A binder for the transcriptional repressor SdpR has to cover a long, mostly helical surface where aromatic and aliphatic side chains lie among charged ones. The chemical problem is to shield the oily groups from water without leaving the polar groups short of partners. The starting design was a 69-residue minibinder made of two helices joined by a loop.

Target sequence: MARAATTADVFNAVAEPRRREILDVLAEGERPVNDLVRMLGLGQPQVSKHLRVLREVGAVEVRDEGRQRLYSLNGRALKPIHDWVRRYERSWEERFASLDAVLEEMDPTEEKNHDRHDDRHREGDPAR

Starting binder sequence: SRSEENLAEAWQLLQEIEEDFEEFEKESDEIVEKVGSKDAGELFEELLEKPKERAARRRKRIERLEARQ

Structure prediction before any mutation:
């Protein structure tokens, strides 16, 4: 694929909380800059600077419609972050599942939050 | 015994989870250094918050089971 932005570039663009607020607004639809200024309670120079950073990584796009410039979310640009986080999330879930299976074998009554379903007796414990 | 084998395996699996956290931190620290952003560091710390809490609860459970040995 064409190399537009690195994972680090995209992380930097979304690390700032105010830029994430802009993306949240744009997820609901296209907005001109003045809507973003009003909706976020930020100054226009600050919003414009944030939009420039987001545009540089491709996370927002802009198009002309009559006399207005409309900004929109490009979710595809967030794929590097999604893929990176997903990889770690899957690893953690797999390892926790393995650990929990061992702990379940050792002490099923302590691990489970069963309300009315007992673990049933473990016939494999004759040394008790 | 099977109980001792299970305990050793639980400790090993927890250690592997904690090594994953260290790999995540190493990679995220490299990103933070490259971009020079305090906000990126805070975001990465937030991503580890719940997994680390989960691991801490598992550590306490393993310790209780170990004390019963």
């Amino acid at each position: 694929m064409a190399r537009a932005a690195t994972t680090a570039d995209v992380f930097n663009a979304v690390a700032e909380p105010r830029r994430r607020e802009i993306l949240d607004v744009l997820a609901e639809g296209e907005r001109p800059v003045n809507d973003l200024v009003r909706m976020l309670g930020l100054g226009q120079p600050q919003v414009s600077k944030h939009l420039r950073v987001l545009r540089e990584v491709g996370a927002v796009e802009v198009r002309d419609e009559g006399r207005q410039r409309l900004y929109s979310l490009n979710g595809r640009a967030l794929k590097p972050i999604h893929d990176w986080v997903r990889r770690y999330e899957r690893s953690w879930e797999e390892r926790f599942a393995s650990l929990d299976a061992v702990l379940e074998e050792m002490d099923p009554t302590e691990e489970k939050n069963h309300d009315r379903h007992d673990d049933r007796h473990r016939e494999g414990d004759p040394a008790r | 015994s099977r109980s001792e084998e299970n305990l050793a395996e639980a400790w090993q699996l927890l250690q592997e989870i904690e090594e994953d956290f260290e790999e995540f931190e190493k990679e995220s620290d490299e990103i933070v250094e490259k971009v020079g952003s305090k906000d990126a560091g805070e975001l990465f710390e937030e991503l580890l918050e719940k997994p680390k809490e989960r691991a801490a609860r598992r550590r306490k459970r393993i310790e209780r089971l170990e004390a019963r040995q």

All structures and binding effects described here were computed, not measured. Each round made mutations in the parent sequence, meaning the best binder so far.

## Round 1

The binder received leucine in place of Asn6, which touched target Met106, and histidine in place of Arg58, which lay against target Phe96 and Leu99 and formed a salt bridge with Asp100. With these mutations, predicted binding held steady.

Leu6 added target Val102 and Glu105, while His58 reached target Leu103 and hydrogen-bonded to Asp100. The extra packing may have offset the lost salt bridge.

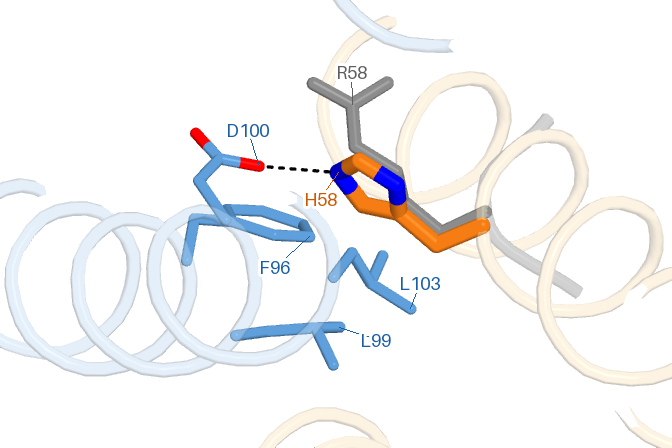
Histidine in place of Arg58 near target Phe96, Leu99, Asp100 and Leu103, with the old side chain gray, the new one orange and target residues blue. Throughout, dashed lines are the polar contacts of just the one model drawn; the description keeps to bonds found in a majority of the models.

## Round 2

Glutamine went in place of Glu23 and leucine in place of Ala40, residues that grazed target Tyr88 and Ala15, respectively. In the model, the binder appeared no better or worse.

Gln23 settled against target Tyr88, and Leu40 against Phe11 and Ala15. Closer contact was apparently not enough.

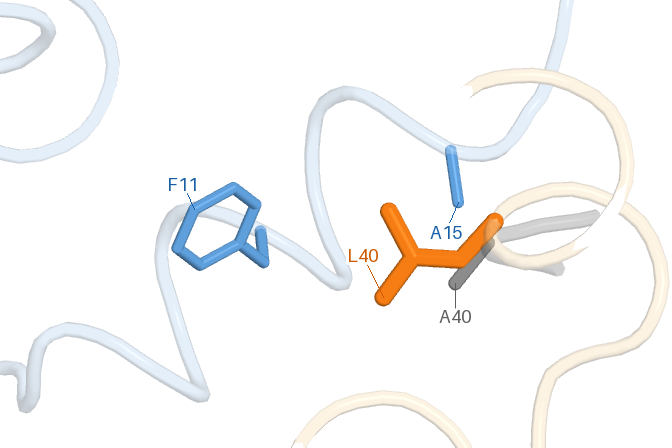
Leucine in place of Ala40, beside target Phe11 and Ala15.

## Round 3

Isoleucine in place of Leu13, which rested on target Ser98 and Leu99, accompanied leucine in place of Ala40, near target Ala15. The predicted outcome was no change in affinity.

Ile13 added target Arg95, and Leu40 again met target Phe11 and Ala15. Exchanging leucine for its isomer probably preserved much the same hydrophobic cover.

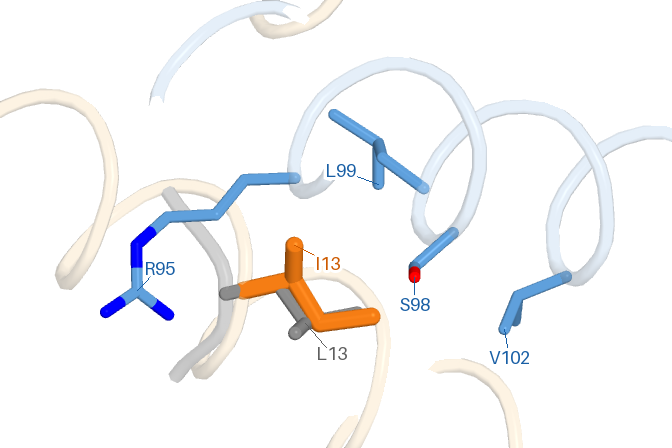
Isoleucine in place of Leu13, with target Arg95, Ser98, Leu99 and Val102.

## Round 4

This round combined leucine in place of Asn6, isoleucine in place of both Leu13 and Phe21, and glutamate in place of Arg54. On the target, Asn6 had touched Met106, Leu13 Ser98 and Leu99, and Phe21 Trp92, while Arg54 paired with Glu93 and Asp100. Computed affinity stood level with the parent's.

Leu6 and Ile13 repeated their earlier contacts, and Ile21 stayed on target Trp92. Glu54 still touched target Phe96 but lost the salt bridges, suggesting that they contributed little or were compensated.

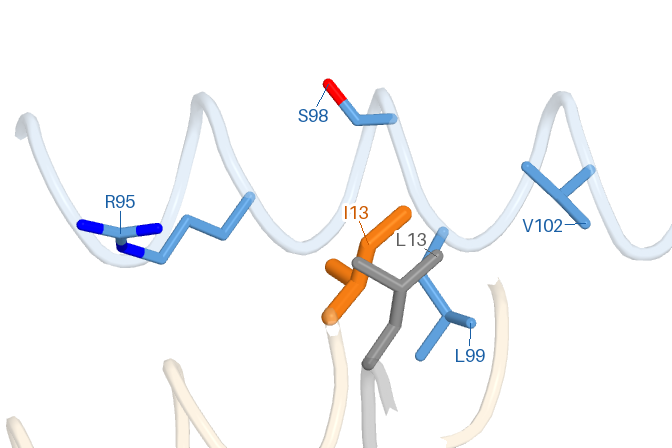
Target Arg95, Ser98, Leu99 and Val102 around isoleucine in place of Leu13.

## Round 5

Alanine in place of Leu7 and arginine in place of Glu9 altered residues lying on target Met106 and Val102, respectively. Afterward, the binder was expected to bind as before.

Ala7 nearly lost touch with target Met106, while Arg9 kept Val102 despite the charge reversal. This end of the first helix seemed tolerant of both changes.

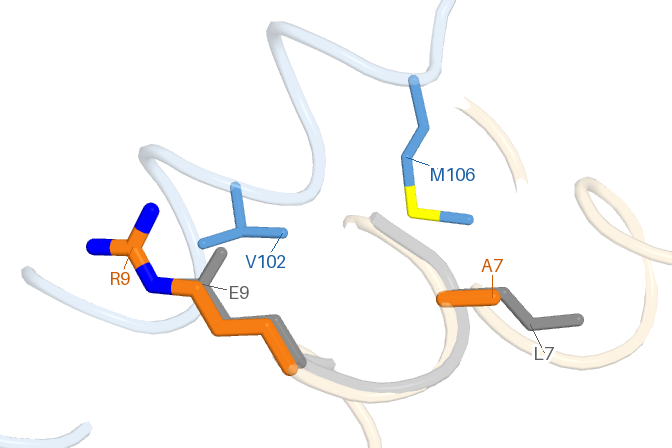
Arginine in place of Glu9 and alanine in place of Leu7, near target Val102 and Met106.

## Round 6

Lysine went in place of Arg2, which had no lasting target contact, and isoleucine in place of Leu65, which touched target Met106 and Asp107. The computed verdict was neutral for binding.

Lys2 remained free, and Ile65 kept only target Met106. Both mutations conserved side-chain character, which may explain the result.

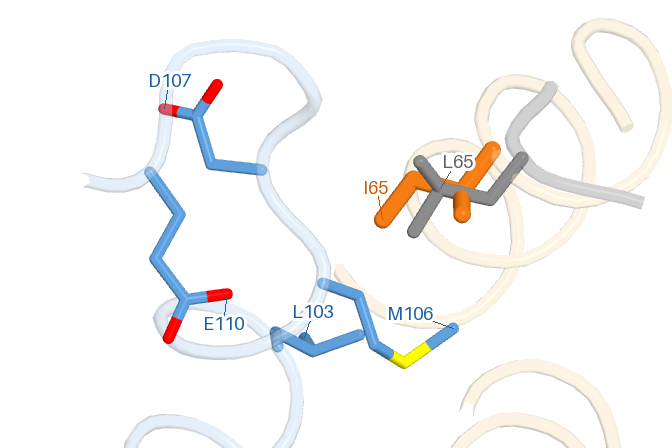
Isoleucine in place of Leu65, with target Leu103, Met106, Asp107 and Glu110.

## Round 7

Proline in place of the unengaged Arg2 came with isoleucine in place of Arg61, which lay on target Leu103 and hydrogen-bonded to the backbone of Leu103 and Asp107. Introducing them left predicted binding steady.

Ile61 kept the packing without the hydrogen bonds. Binder Arg57 gained a salt bridge to target Asp115, possibly making up the difference.

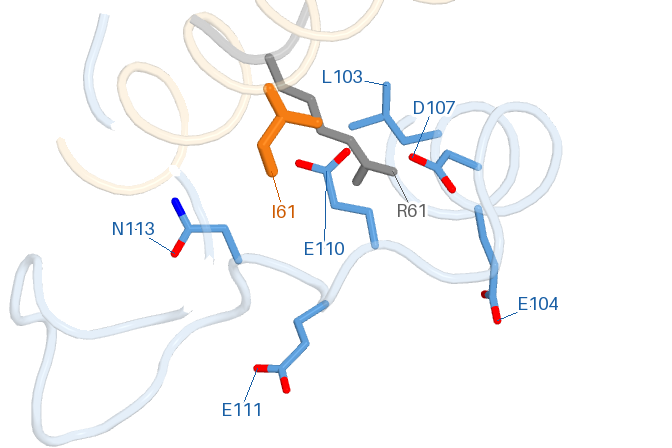
Isoleucine in place of Arg61, near target Leu103, Glu104, Asp107 and Glu110.

## Round 8

The binder took aspartate in place of Glu16, a salt-bridge partner of target Arg95, and arginine in place of Ser37, a loop residue skimming target Asn12 and Ala15. Modelled binding appeared neither better nor worse.

The shorter Asp16 lost its salt bridge, while Arg37 formed one with target Glu16 and hydrogen-bonded to the backbone of Ala15. Gain and loss may have cancelled.

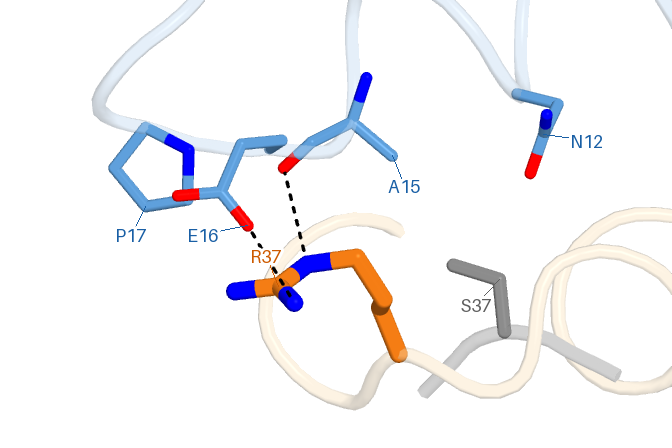
Arginine in place of Ser37, with target Asn12, Ala15, Glu16 and Pro17.

## Round 9

Methionine went in place of Leu13, which touched target Ser98 and Leu99, and valine in place of Arg58, which engaged target Phe96, Leu99 and Asp100. No change in affinity was predicted.

Met13 extended to target Val102. Val58 kept the hydrophobic contacts but gave up target Asp100, again suggesting that this salt bridge was dispensable.

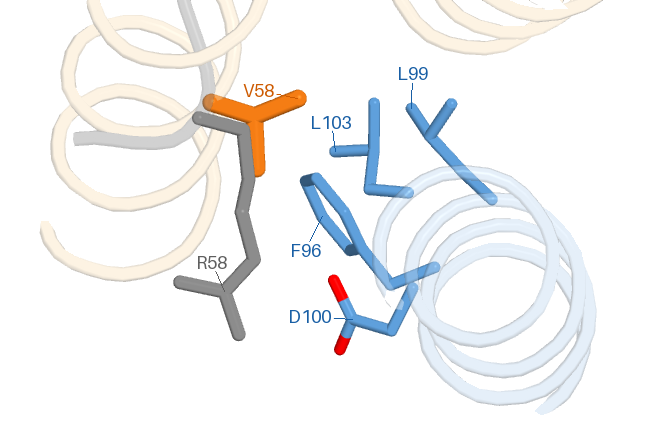
Valine in place of Arg58, beside target Phe96, Leu99, Asp100 and Leu103.

## Round 10

The mutations were isoleucine in place of Asp20, glutamine in place of Glu23, tryptophan in place of Leu43 and histidine in place of Arg58. Asp20 had lain against target Trp92, hydrogen-bonded to Ser91 and paired with Arg95. Glu23 and Leu43 only brushed target Tyr88 and Ala15, respectively, and Arg58 engaged target Phe96, Leu99 and Asp100. Predicted affinity stood above the parent's, and this variant became the parent sequence.

Ile20 nestled among target Tyr88, Ser91, Trp92 and Arg95, while Trp43 spread across target Phe11, Val14, Ala15, Arg20 and Ile81. Gln23 and His58 made the same contacts as in earlier, neutral rounds. A nonpolar residue plausibly suited the aromatic surroundings better than aspartate, which is costly to strip of water, and the broad indole covered surface that leucine had missed. Neither mutation was tested alone.

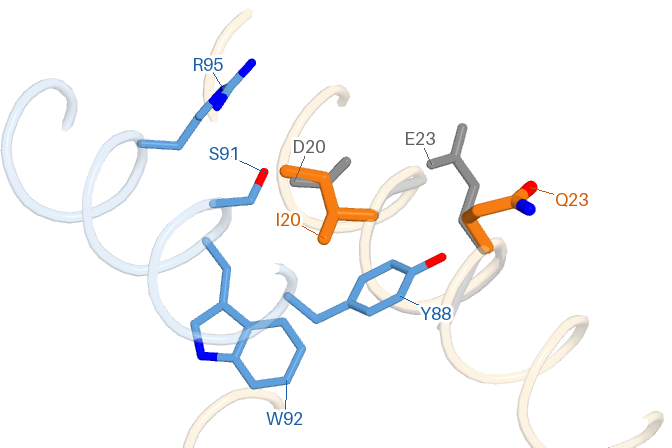
Isoleucine in place of Asp20 and glutamine in place of Glu23, with target Tyr88, Ser91, Trp92 and Arg95.

## Round 11

This variant had proline in place of Glu9, leucine in place of Val35, valine in place of Leu47 and methionine in place of Pro51. On the target, Glu9 had touched Val102, Val35 Ala8 and Asn12, Leu47 Val85, and Pro51 Trp92. The binder was then expected to bind more loosely.

Leu35 and Met51 kept the old partners, but Pro9 lost contact and Val47 shifted to target Trp92. Binder Trp43 and Leu48 parted from target Val14 and Trp92, respectively. Proline may have disturbed the first helix, or the second may have fitted less well.

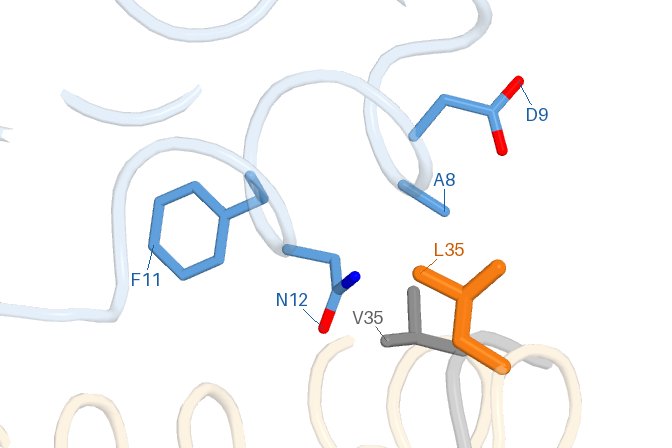
Leucine in place of Val35, near target Ala8, Asp9, Phe11 and Asn12.

## Round 12

Leucine went in place of Ile20, arginine in place of both Glu49 and His58, and glutamate in place of Arg54. Ile20 had occupied the patch around target Trp92, Glu49 was free, and Arg54 and His58 both engaged target Phe96 and Asp100. The set was computed to be neutral for binding.

Leu20 kept target Tyr88, Ser91 and Trp92 but not Arg95, suggesting that another aliphatic residue could serve. Glu54 lost the salt bridges to target Glu93 and Asp100, while binder Arg58 restored one to Asp100.

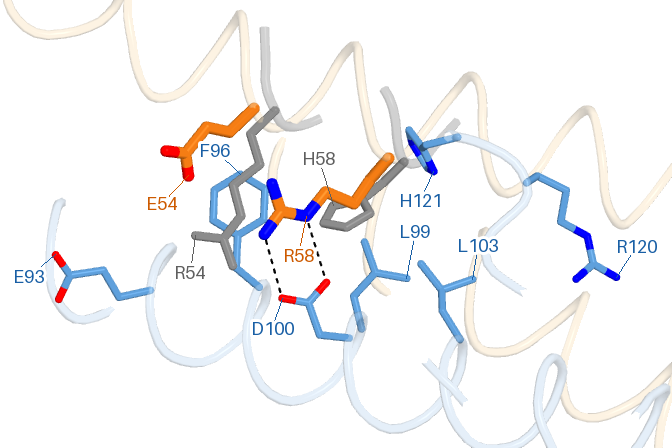
Arginine in place of His58 and glutamate in place of Arg54, near target Glu93, Phe96, Leu99, Asp100 and Leu103.

## Round 13

Leucine in place of Asn6, now touching target Val102 and Met106, was paired with isoleucine in place of Leu13, on target Ser98 and Leu99. With both introduced, modelled binding stayed steady.

Leu6 added target Glu105 and Ile13 added target Arg95. Nonpolar contact with these charged residues probably offered little.

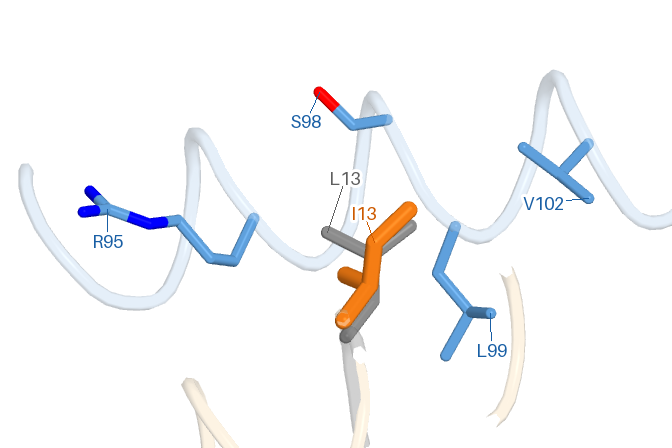
Isoleucine in place of Leu13, beside target Arg95, Ser98, Leu99 and Val102.

## Round 14

Arginine went in place of Glu5, which had no stable partner on the target, and leucine in place of Ala40, which grazed target Ala15. In the model, this left the binder no better or worse.

Arg5 stayed free. Leu40 reached target Phe11 and Ala15, but binder Trp43 lost Phe11, so one contact may simply have replaced another.

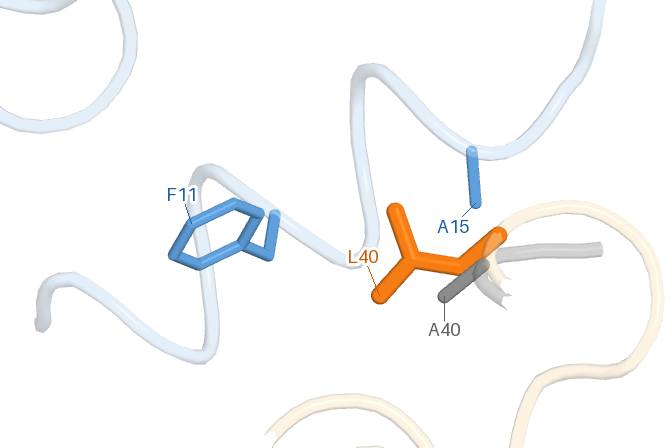
Leucine in place of Ala40, with target Phe11 and Ala15.

## Round 15

Isoleucine went in place of Glu27, Ser28 and Ala40, and tryptophan in place of Pro51. Glu27 had hydrogen-bonded to target Trp84 and Tyr88 and paired with Arg87. The others lay by target Trp84, Ala15 and Trp92, respectively. The prediction was a loss of affinity.

Ile27 retained packing but no polar bonds, and Ile28 stayed on target Trp84. Ile40 added target Phe11, and Trp51 added target Glu93 and Phe96, yet binder Ile20 and Gln23 lost target Tyr88. Losing the bonds of Glu27 may have outweighed the added bulk.

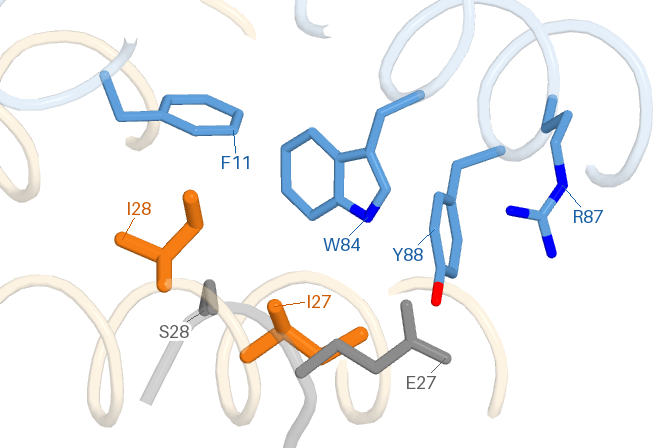
Isoleucine in place of both Glu27 and Ser28, near target Phe11, Trp84, Arg87 and Tyr88.

## Round 16

The binder received leucine in place of Glu27, the partner of target Trp84, Arg87 and Tyr88, and in place of Ile62, which skimmed target Leu99 and Leu103. Computed affinity stood below the parent's.

Leu62 settled on target Leu103, and Leu27 touched target Trp84 and Tyr88 without hydrogen bonds. Binder Ile20 and Gln23 again lost target Tyr88, and binder Phe24 lost Trp92. Together with round 15, this suggested that the target's indole NH and phenolic hydroxyl favored an acceptor here, although Glu27 was never changed alone.

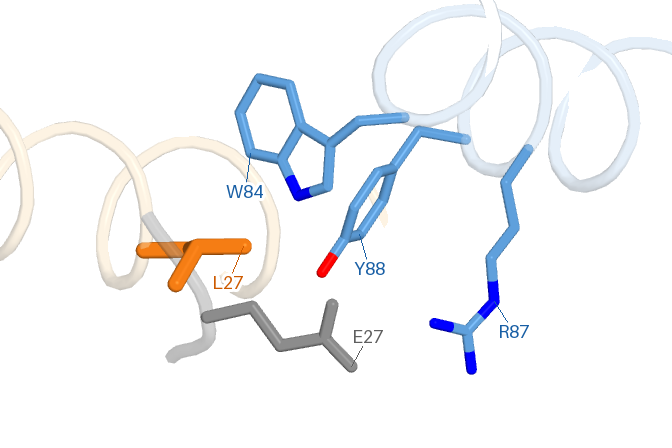
Leucine in place of Glu27, with target Trp84, Arg87 and Tyr88.

## Round 17

Leucine in place of Ala40, which brushed target Ala15, came with alanine in place of Gly41, which made no lasting contact. The binder was now expected to bind tighter, and both mutations entered the parent sequence.

Leu40 covered target Phe11 and Ala15, while Ala41 stayed off the target. Because earlier variants with Leu40 were neutral, those contacts alone did not explain the gain. Alanine favors helices more than glycine does and may have steadied the start of the second helix.

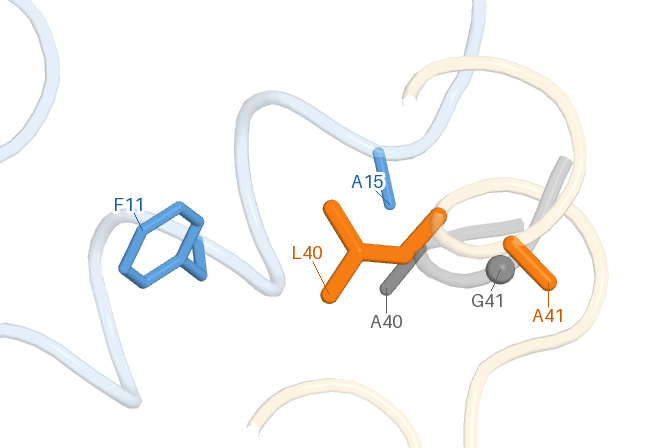
Leucine in place of Ala40 and alanine in place of Gly41, with target Phe11 and Ala15.

## Round 18

Alanine went in place of Glu30, which had no persistent target contact, and asparagine in place of Ser37, which lightly touched target Asn12 and Ala15. The computed verdict was stabilizing for binding, and both were carried forward.

Asn37 hydrogen-bonded to target Asn12, and Ala30 remained free. Binder Asp39 no longer pressed against target Pro17 or the like-charged Glu16, though Glu16 stayed close. A better-anchored loop could explain the gain, but the two mutations were not separated.

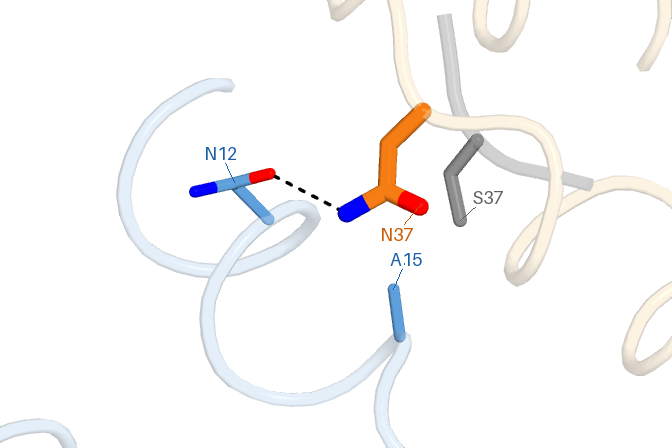
Asparagine in place of Ser37, beside target Asn12 and Ala15.

## Round 19

Threonine went in place of Leu13, tyrosine in place of both Ile20 and Trp43, and glutamine in place of the unengaged Arg68. Leu13 had touched target Ser98 and Leu99, Ile20 the patch around target Trp92, and Trp43 target Phe11, Val14, Arg20 and Ile81. With these introduced, predicted binding became far looser.

Thr13 traded target Ser98 for Arg95, Tyr20 lost target Trp92, and Tyr43 kept only target Arg20. Binder Phe21 also left target Phe96. Poorer hydrophobic packing on both helices probably caused the large drop, and the parent was retained.

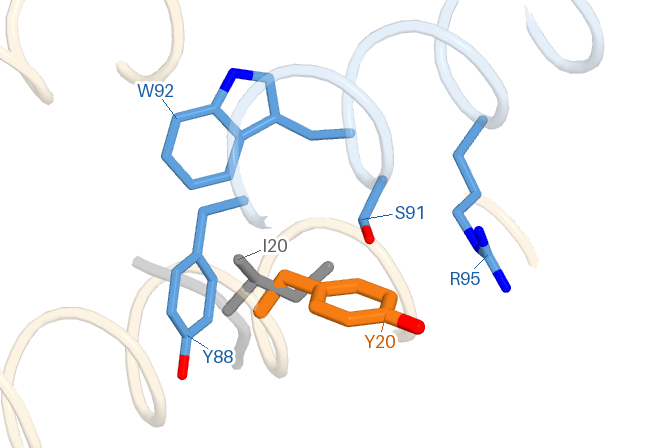
Tyrosine in place of Ile20, with target Tyr88, Ser91, Trp92 and Arg95.

## The resulting design

The best design came from round 18, and its predicted binding was far better than that of the starting sequence, with a confidently modelled interface. It carried Ile20, Gln23, Ala30, Asn37, Leu40, Ala41, Trp43 and His58.

Final binder sequence: SRSEENLAEAWQLLQEIEEIFEQFEKESDAIVEKVGNKDLAEWFEELLEKPKERAARHRKRIERLEARQ

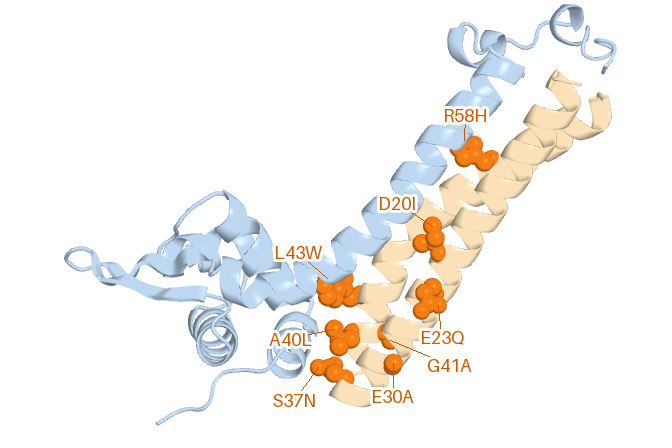
The whole final complex, with the target pale blue, the binder pale orange and side chains that differ from the start as orange spheres.

The predictions favored an aliphatic residue at binder position 20, against target Tyr88 and Trp92, and tryptophan at 43, over target Phe11, Val14 and Ile81. Binder Ile17, Phe24, Ile31 and Phe44 also covered the target's aromatic residues, though they were never varied. Among polar groups, the predictions favored glutamate at 27 for target Trp84 and Tyr88, and asparagine at 37 for target Asn12, the latter introduced with alanine at 30. Leucine at 40 was favored when alanine accompanied it at 41.

Binder positions 6, 54, 58, 61 and 65 accepted the substitutions tried, often changing contacts without changing predicted affinity. The choices to avoid, each seen only in combination, were a nonpolar residue at 27, tyrosine at 20 and 43, proline at 9 within the first helix, and bulky replacements for Pro51.